User: The target is the toxin component of a putative Enterococcus toxin-antitoxin system: MDKQIEEIVKILGTTVIYDEIENNAYYMTRFNLIVVNVKLSEFEQKKALLHELGHACEHQENYPLYKTAYALRSKMEYEADCFMVEKLLDEYLNSTGIAPERINYMKFIEDAKIDARYEDWVKTLLFNKLQRINFA

The starting minibinder is: QNFDPVNEPGATEEQKALYYILLRQAMAEGEEFGMDFTPRQAFRILKKAVKEEPELFARLAAIYGAME

The two are predicted to dock like this:
Amino acid sequence: MDKQIEEIVKILGTTVIYDEIENNAYYMTRFNLIVVNVKLSEFEQKKALLHELGHACEHQENYPLYKTAYALRSKMEYEADCFMVEKLLDEYLNSTGIAPERINYMKFIEDAKIDARYEDWVKTLLFNKLQRINFA
Amino acid sequence: QNFDPVNEPGATEEQKALYYILLRQAMAEGEEFGMDFTPRQAFRILKKAVKEEPELFARLAAIYGAME
Repeated sequence: MDKQIEEIVKILGTTVIYDEIENNAYYMTRFNLIVVNVKLSEFEQKKALLHELGHACEHQENYPLYKTAYALRSKMEYEADCFMVEKLLDEYLNSTGIAPERINYMKFIEDAKIDARYEDWVKTLLFNKLQRINFA
Repeated sequence: QNFDPVNEPGATEEQKALYYILLRQAMAEGEEFGMDFTPRQAFRILKKAVKEEPELFARLAAIYGAME
């Protein structure tokens, strides 16, 4: 991830700095400069940087690189969401005391207000928990 | 305008003039794109960027230095 971001920055010739600002990031077209909010977490900083790199790609009319930056940001967001769903499931099992083989995964999705697009991921998580029990 | 650019310690008169030009460009960008950007913040950001990335200053001087 970091190497891919660095390559995009190099291709665009963009300067990136970190500073306290009110927004997540700024792309200053006249200077080919991106300022990223230093107060954001590392994850949010990378996400904000990729967003502004998309604007830089548009300004330079580099549409293939724009698609690359967009795909990287989308992958980051999906993986972060999958991680959050896993943590929510762990908390749900812990707080309810329900065994993984007895849980109603659709009820969990509804209770945790998780988008239905993660249904297959939740099934996978529960299946993996059952396999660990069987192999331990 | 009444806002006076902050000079770098030890900067030449040419460098000071360049900072003034760059600040005007930063403020124009802020107004055009509706960024929550004060003149003070824009100048602070520019100074930091130039200090941390010397190649940026050289690039901007090449672009804007002939616009005196």

Where does it sit?

Reply: Its three helices cover target strands and loops from Thr15 to Val35, with several side chains gathered around target Phe31. Every structure and outcome here is computed, not measured.

User: Binder Ala26, Arg59 and Leu60 contact target Phe31, and binder Leu56 touches target Thr15. Can I order A26I+L56M+R59H+L60V without losing binding?

Reply: No, predicted binding drops. No reliable pose emerges, so the cause is unclear.

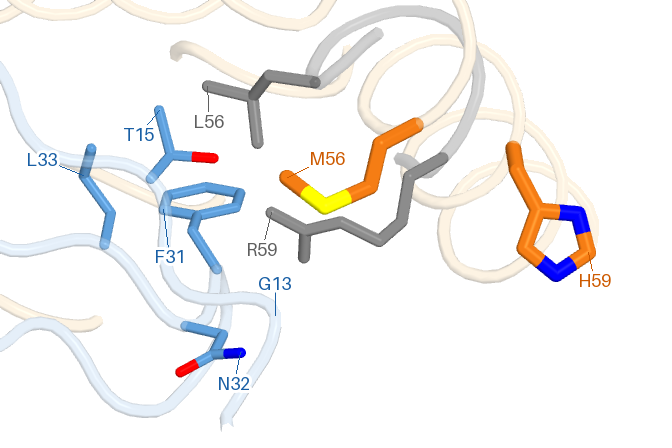
L56M and R59H near target Thr15 and Phe31, with old side chains gray, new ones orange and target residues blue. The close-ups each come from a single predicted structure, whose polar contacts are dashed; the text goes by what most predictions agree on, which may be fewer bonds.

User: Binder Leu22 and Met35 rest against target Phe31 and Tyr26, respectively. Would you expect L22H+M35V to help?

Reply: No, it is predicted to hinder engagement. The pose is uncertain, but both mutations may reduce hydrophobic contact.

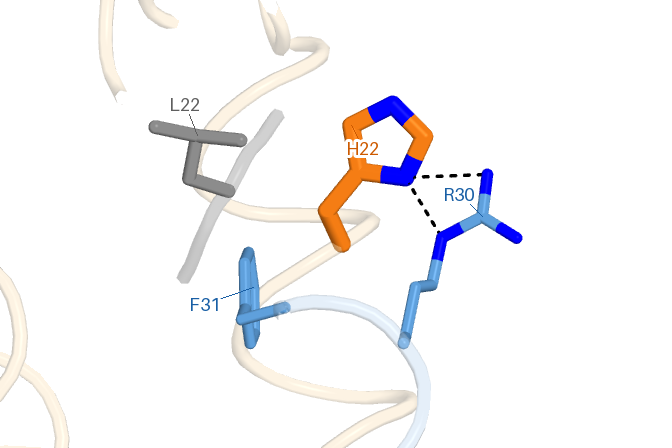
L22H near target Arg30 and Phe31.

User: In helix 2, Ile45 touches target Val35 and Glu52 grazes target Ile17. Characterise I45R+E52W.

Reply: Severely impaired predicted binding, with no dependable pose. Arginine's charge may suit that hydrophobic patch poorly, though tryptophan could share the blame.

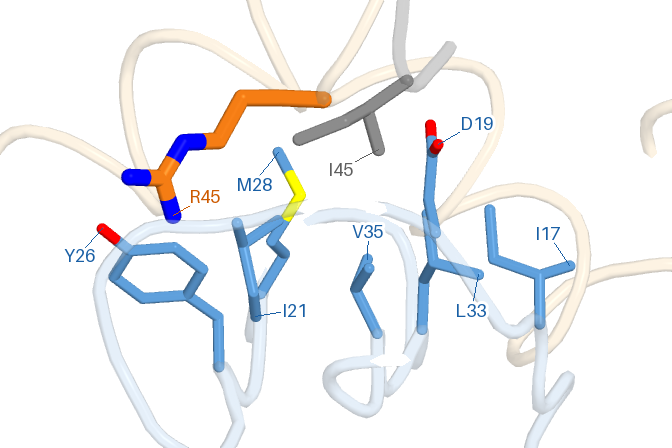
I45R laid onto the earlier pose, near target Ile17, Met28 and Val35.

User: Binder Gly30 lacks a steady partner, while Leu56 meets target Thr15. Would G30I+L56F strengthen binding?

Reply: Yes, predicted binding strengthens, making this the working design. Binder Phe56 reaches target Thr15, Phe31 and Leu33. Binder Ile30 has no steady contact but may stabilise helix 1, so either mutation could contribute.

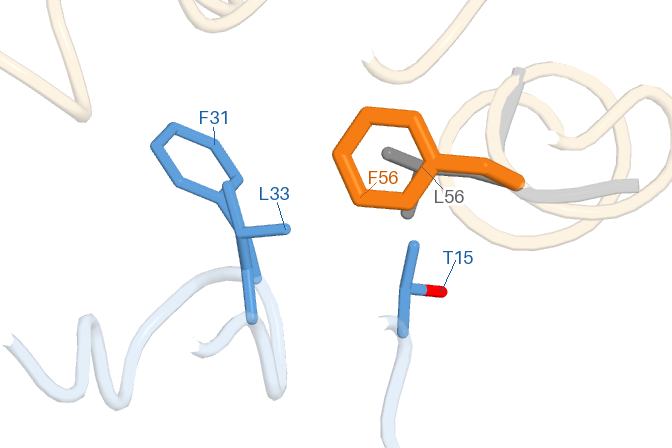
L56F beside target Thr15, Phe31 and Leu33.

User: Binder Glu32 pairs with target Arg30, Phe33 grazes target Thr29, Lys48 contacts target Ile17 and Tyr18, and Glu53 touches target Thr15. Does E32D+F33L+K48R+E53P make a stronger partner?

Reply: No, a far weaker one is predicted, without a trustworthy pose. Proline might distort the binder's loop, but no mutation is isolated.

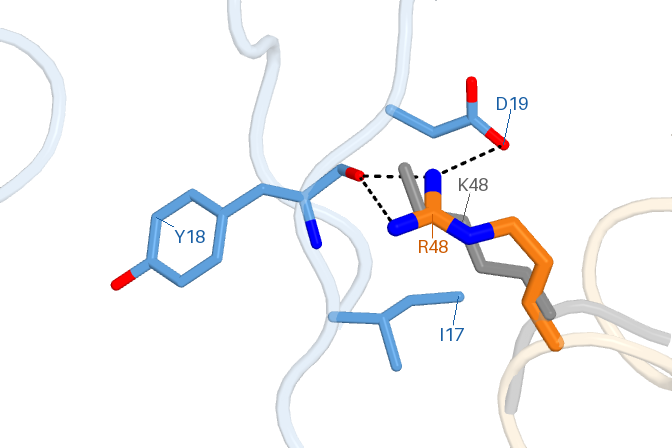
K48R near target Ile17, Tyr18 and Asp19.

User: Binder Glu29 hydrogen-bonds to target Thr29 and Arg30, Phe37 touches target Ile21, Tyr26 and Met28, and Phe56 and Tyr64 both meet target Phe31. Does E29L+F37L+F56K+Y64F bind more tightly?

Reply: No, modelled binding is weaker. Binder Lys56 gains hydrogen bonds, but Leu29 makes none, Phe64 loses steady contact, and Leu37 keeps only target Tyr26. Those losses may outweigh the gain.

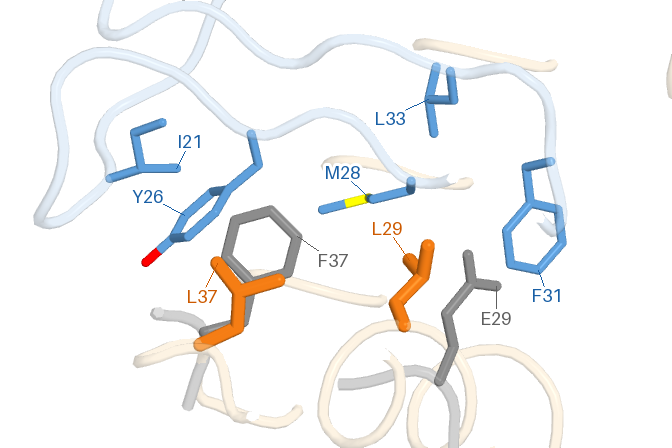
E29L and F37L near target Tyr26, Met28 and Phe31, with the old binder laid onto the new pose.

User: Can I safely order E29L alone, replacing that hydrogen-bonding glutamate?

Reply: Yes, predicted binding holds steady, and the working design keeps Glu29. Leucine lies against target Met28 and Phe31, perhaps offsetting the lost hydrogen bonds.

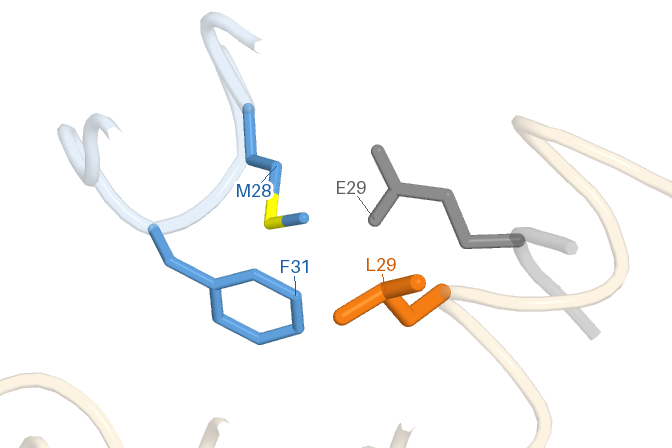
E29L beside target Met28 and Phe31, with the old binder laid onto the new pose.

User: Would F56K alone help? That helix 3 phenylalanine covers target Thr15, Phe31 and Leu33.

Reply: Yes, it is predicted to help greatly, and it joins the working design. Lysine hydrogen-bonds to target Thr15 and the backbone of target Gly13, Phe31 and Asn32. Its amine probably satisfies carbonyls that a hydrophobic side chain cannot, a benefit apparently masked in the earlier combination.

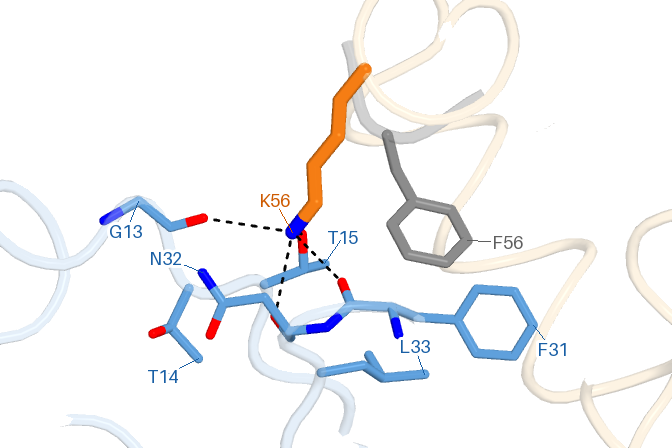
F56K among target Gly13, Thr15, Phe31 and Asn32.

User: Binder Ala26 touches target Phe31, and Ala49 touches target Ile17. Characterise A26T+A49Y.

Reply: Greatly impaired predicted binding. Both replacements touch more target residues, yet binder Glu53 and Lys56 each lose a hydrogen bond. The added bulk may disturb a close fit.

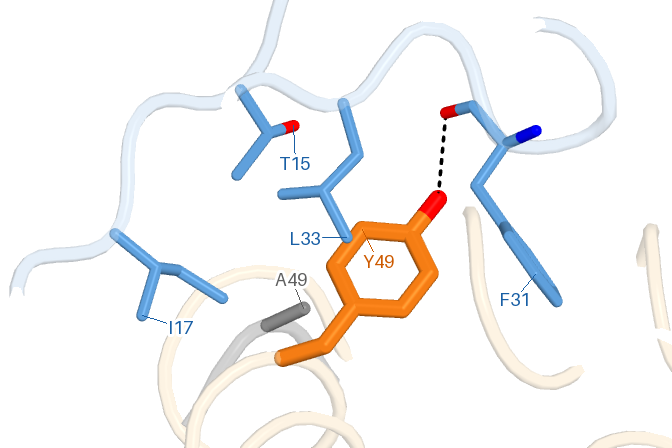
A49Y beside target Thr15, Ile17 and Phe31.

User: Binder Ala28 grazes target Arg30, Phe33 has no steady partner, Phe37 touches target Ile21 and Tyr26, and Glu52 skims target Val16. Would A28F+F33D+F37L+E52K strengthen binding?

Reply: Yes, computed binding improves, and all four carry forward. Binder Asp33 forms a salt bridge with target Arg73, and Lys52 hydrogen-bonds to target Val16's backbone. The other two keep similar contacts, so these polar additions plausibly explain the gain, though neither is isolated.

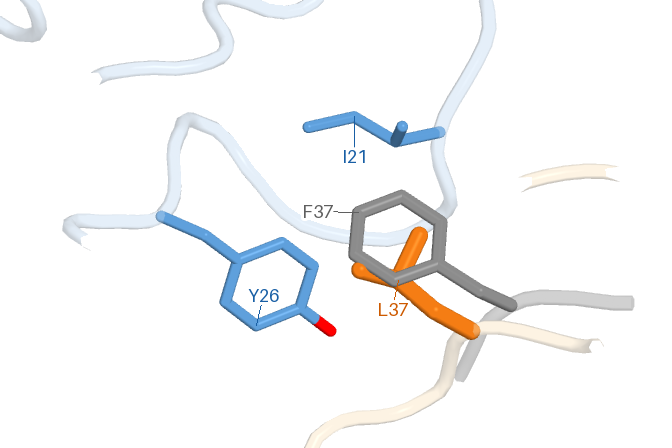
F37L beside target Ile21 and Tyr26.

User: Binder Phe57 leans on target Thr15 and Phe31. Could you check whether F57M makes a stronger partner?

Reply: No, an equivalent one is predicted, so Phe57 stays. Methionine still touches target Phe31, which may suffice.

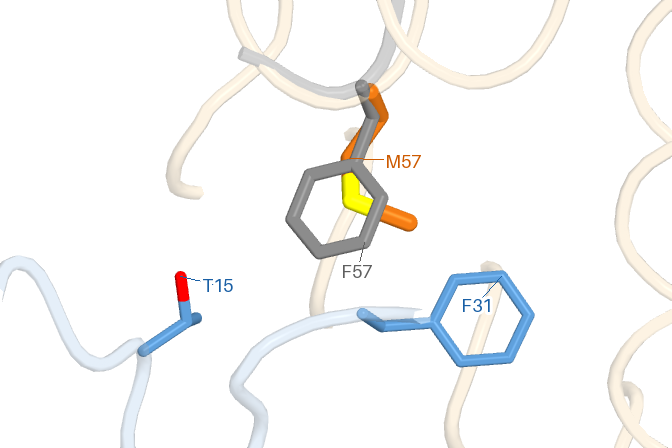
F57M near target Thr15 and Phe31.

User: Binder Gln25 and Glu29 both hydrogen-bond to target Arg30. Does Q25W+E29H bind more tightly?

Reply: No, predicted binding is weaker. Both replacements touch that arginine without hydrogen-bonding to it, a likely cost, although histidine still bonds to target Thr29.

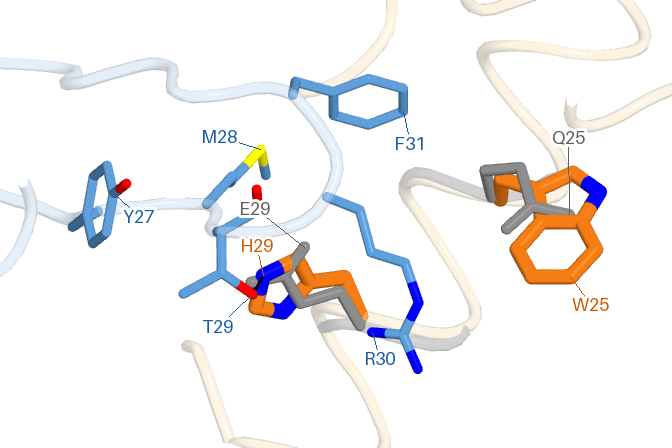
Q25W and E29H near target Met28, Thr29 and Arg30.

User: Binder Glu29 grips target Thr29 and Arg30, and Glu53 hydrogen-bonds to target Thr15. Can I order E29L+E53I without worry?

Reply: No, predicted binding falls sharply. Leucine touches target Met28 and isoleucine target Thr15, without hydrogen bonds. E29L was tolerated in an earlier background, so E53I or the combination may be responsible.

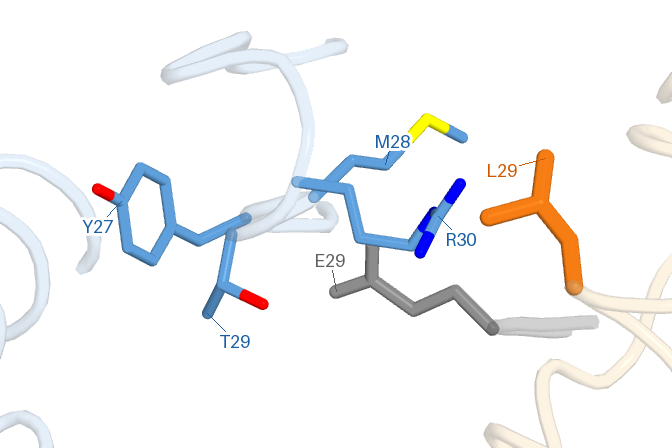
E29L near target Met28, Thr29 and Arg30.

User: Binder Phe28 grazes target Arg30, Asp36 and Leu37 contact target Tyr26, and Gln41 skims target Glu20 and Ile21. Would F28Y+D36M+L37D+Q41R help?

Reply: No, it is expected to hinder engagement, despite a salt bridge from binder Arg41 to target Glu22. Binder Asp37 hydrogen-bonds to target Tyr26 but leaves target Ile21, and binder Met36 loses a backbone hydrogen bond, so their loop may fit less well.

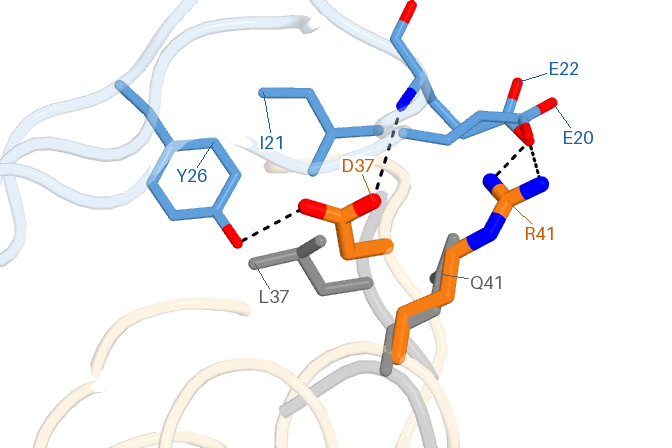
L37D and Q41R near target Ile21, Glu22 and Tyr26.

User: Characterise E29D, which shortens the glutamate holding target Thr29 and Arg30.

Reply: Essentially unchanged predicted binding, so Glu29 stays. Aspartate keeps both backbone hydrogen bonds and forms a salt bridge with target Arg30, apparently an even trade.

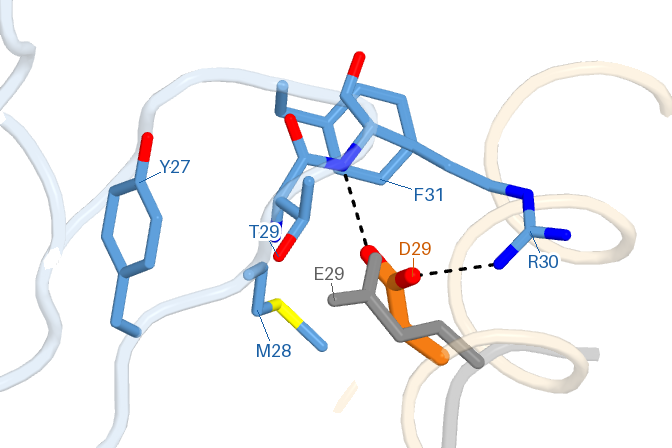
E29D beside target Met28, Thr29 and Arg30.

User: Binder Phe28 skims target Arg30, Asp33 pairs with target Arg73, and Leu46 and Leu60 touch target Phe31. Would F28Y+D33E+L46P+L60K strengthen binding?

Reply: No, modelled binding weakens greatly. Binder Tyr28 and Lys60 touch the target, but Glu33 and Pro46 make no steady contact. Proline may disrupt helix 2, and lysine brings charge to a hydrophobic cluster.

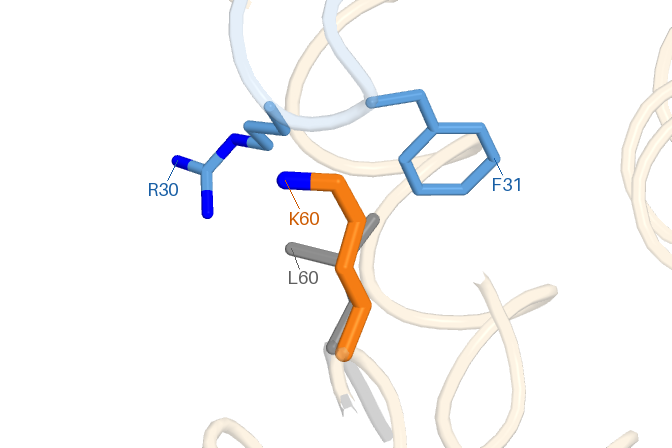
L60K near target Arg30 and Phe31.

User: Binder loop residue Met35 lies against target Tyr26 and Met28. Does M35E make a stronger partner?

Reply: No, a far weaker one is predicted. Glutamate keeps only target Tyr26, and binder Asp36 loses its backbone hydrogen bond to that tyrosine. This patch probably needs a nonpolar partner.

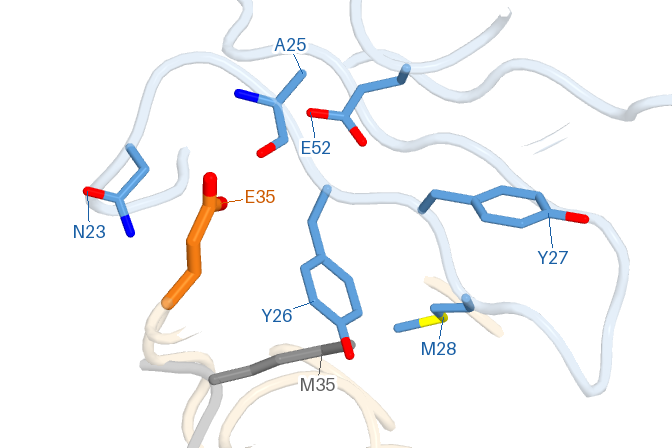
M35E near target Tyr26 and Met28.

User: Which design ranks best overall?

Reply: The one carrying A28F+G30I+F33D+F37L+E52K+L56K, predicted to bind far better than the start: QNFDPVNEPGATEEQKALYYILLRQAMFEIEEDGMDLTPRQAFRILKKAVKKEPEKFARLAAIYGAME

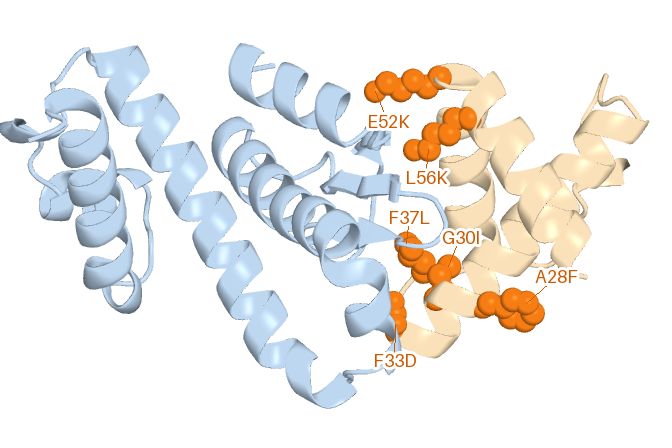
The final complex, with the target pale blue, the binder pale orange and side chains that differ from the start as orange spheres.

User: What does this target want from a binder?

Reply: The predictions favor a hydrophobic centre edged with polar contacts. Binder Leu22, Ala26, Leu46, Phe57 and Leu60 surround target Phe31, Met35 and Leu37 cover target Tyr26, and Ile45 meets target Val35.

The clearest single gain is lysine at binder position 56, donating hydrogen bonds to the target's backbone. Binder Lys48, Lys52 and Glu53 bond along a target strand, while Gln25 and Asp33 engage target arginines. Binder position 29 accepts glutamate, aspartate or, in one background, leucine, and position 57 accepts methionine.

The predictions disfavor glutamate at binder position 35. Less certainly, since these mutations come in groups, they disfavor charge at 37, 45 or 60, bulk at 26 or 49, proline at 46, and losing the hydrogen bonds at 25 or 53.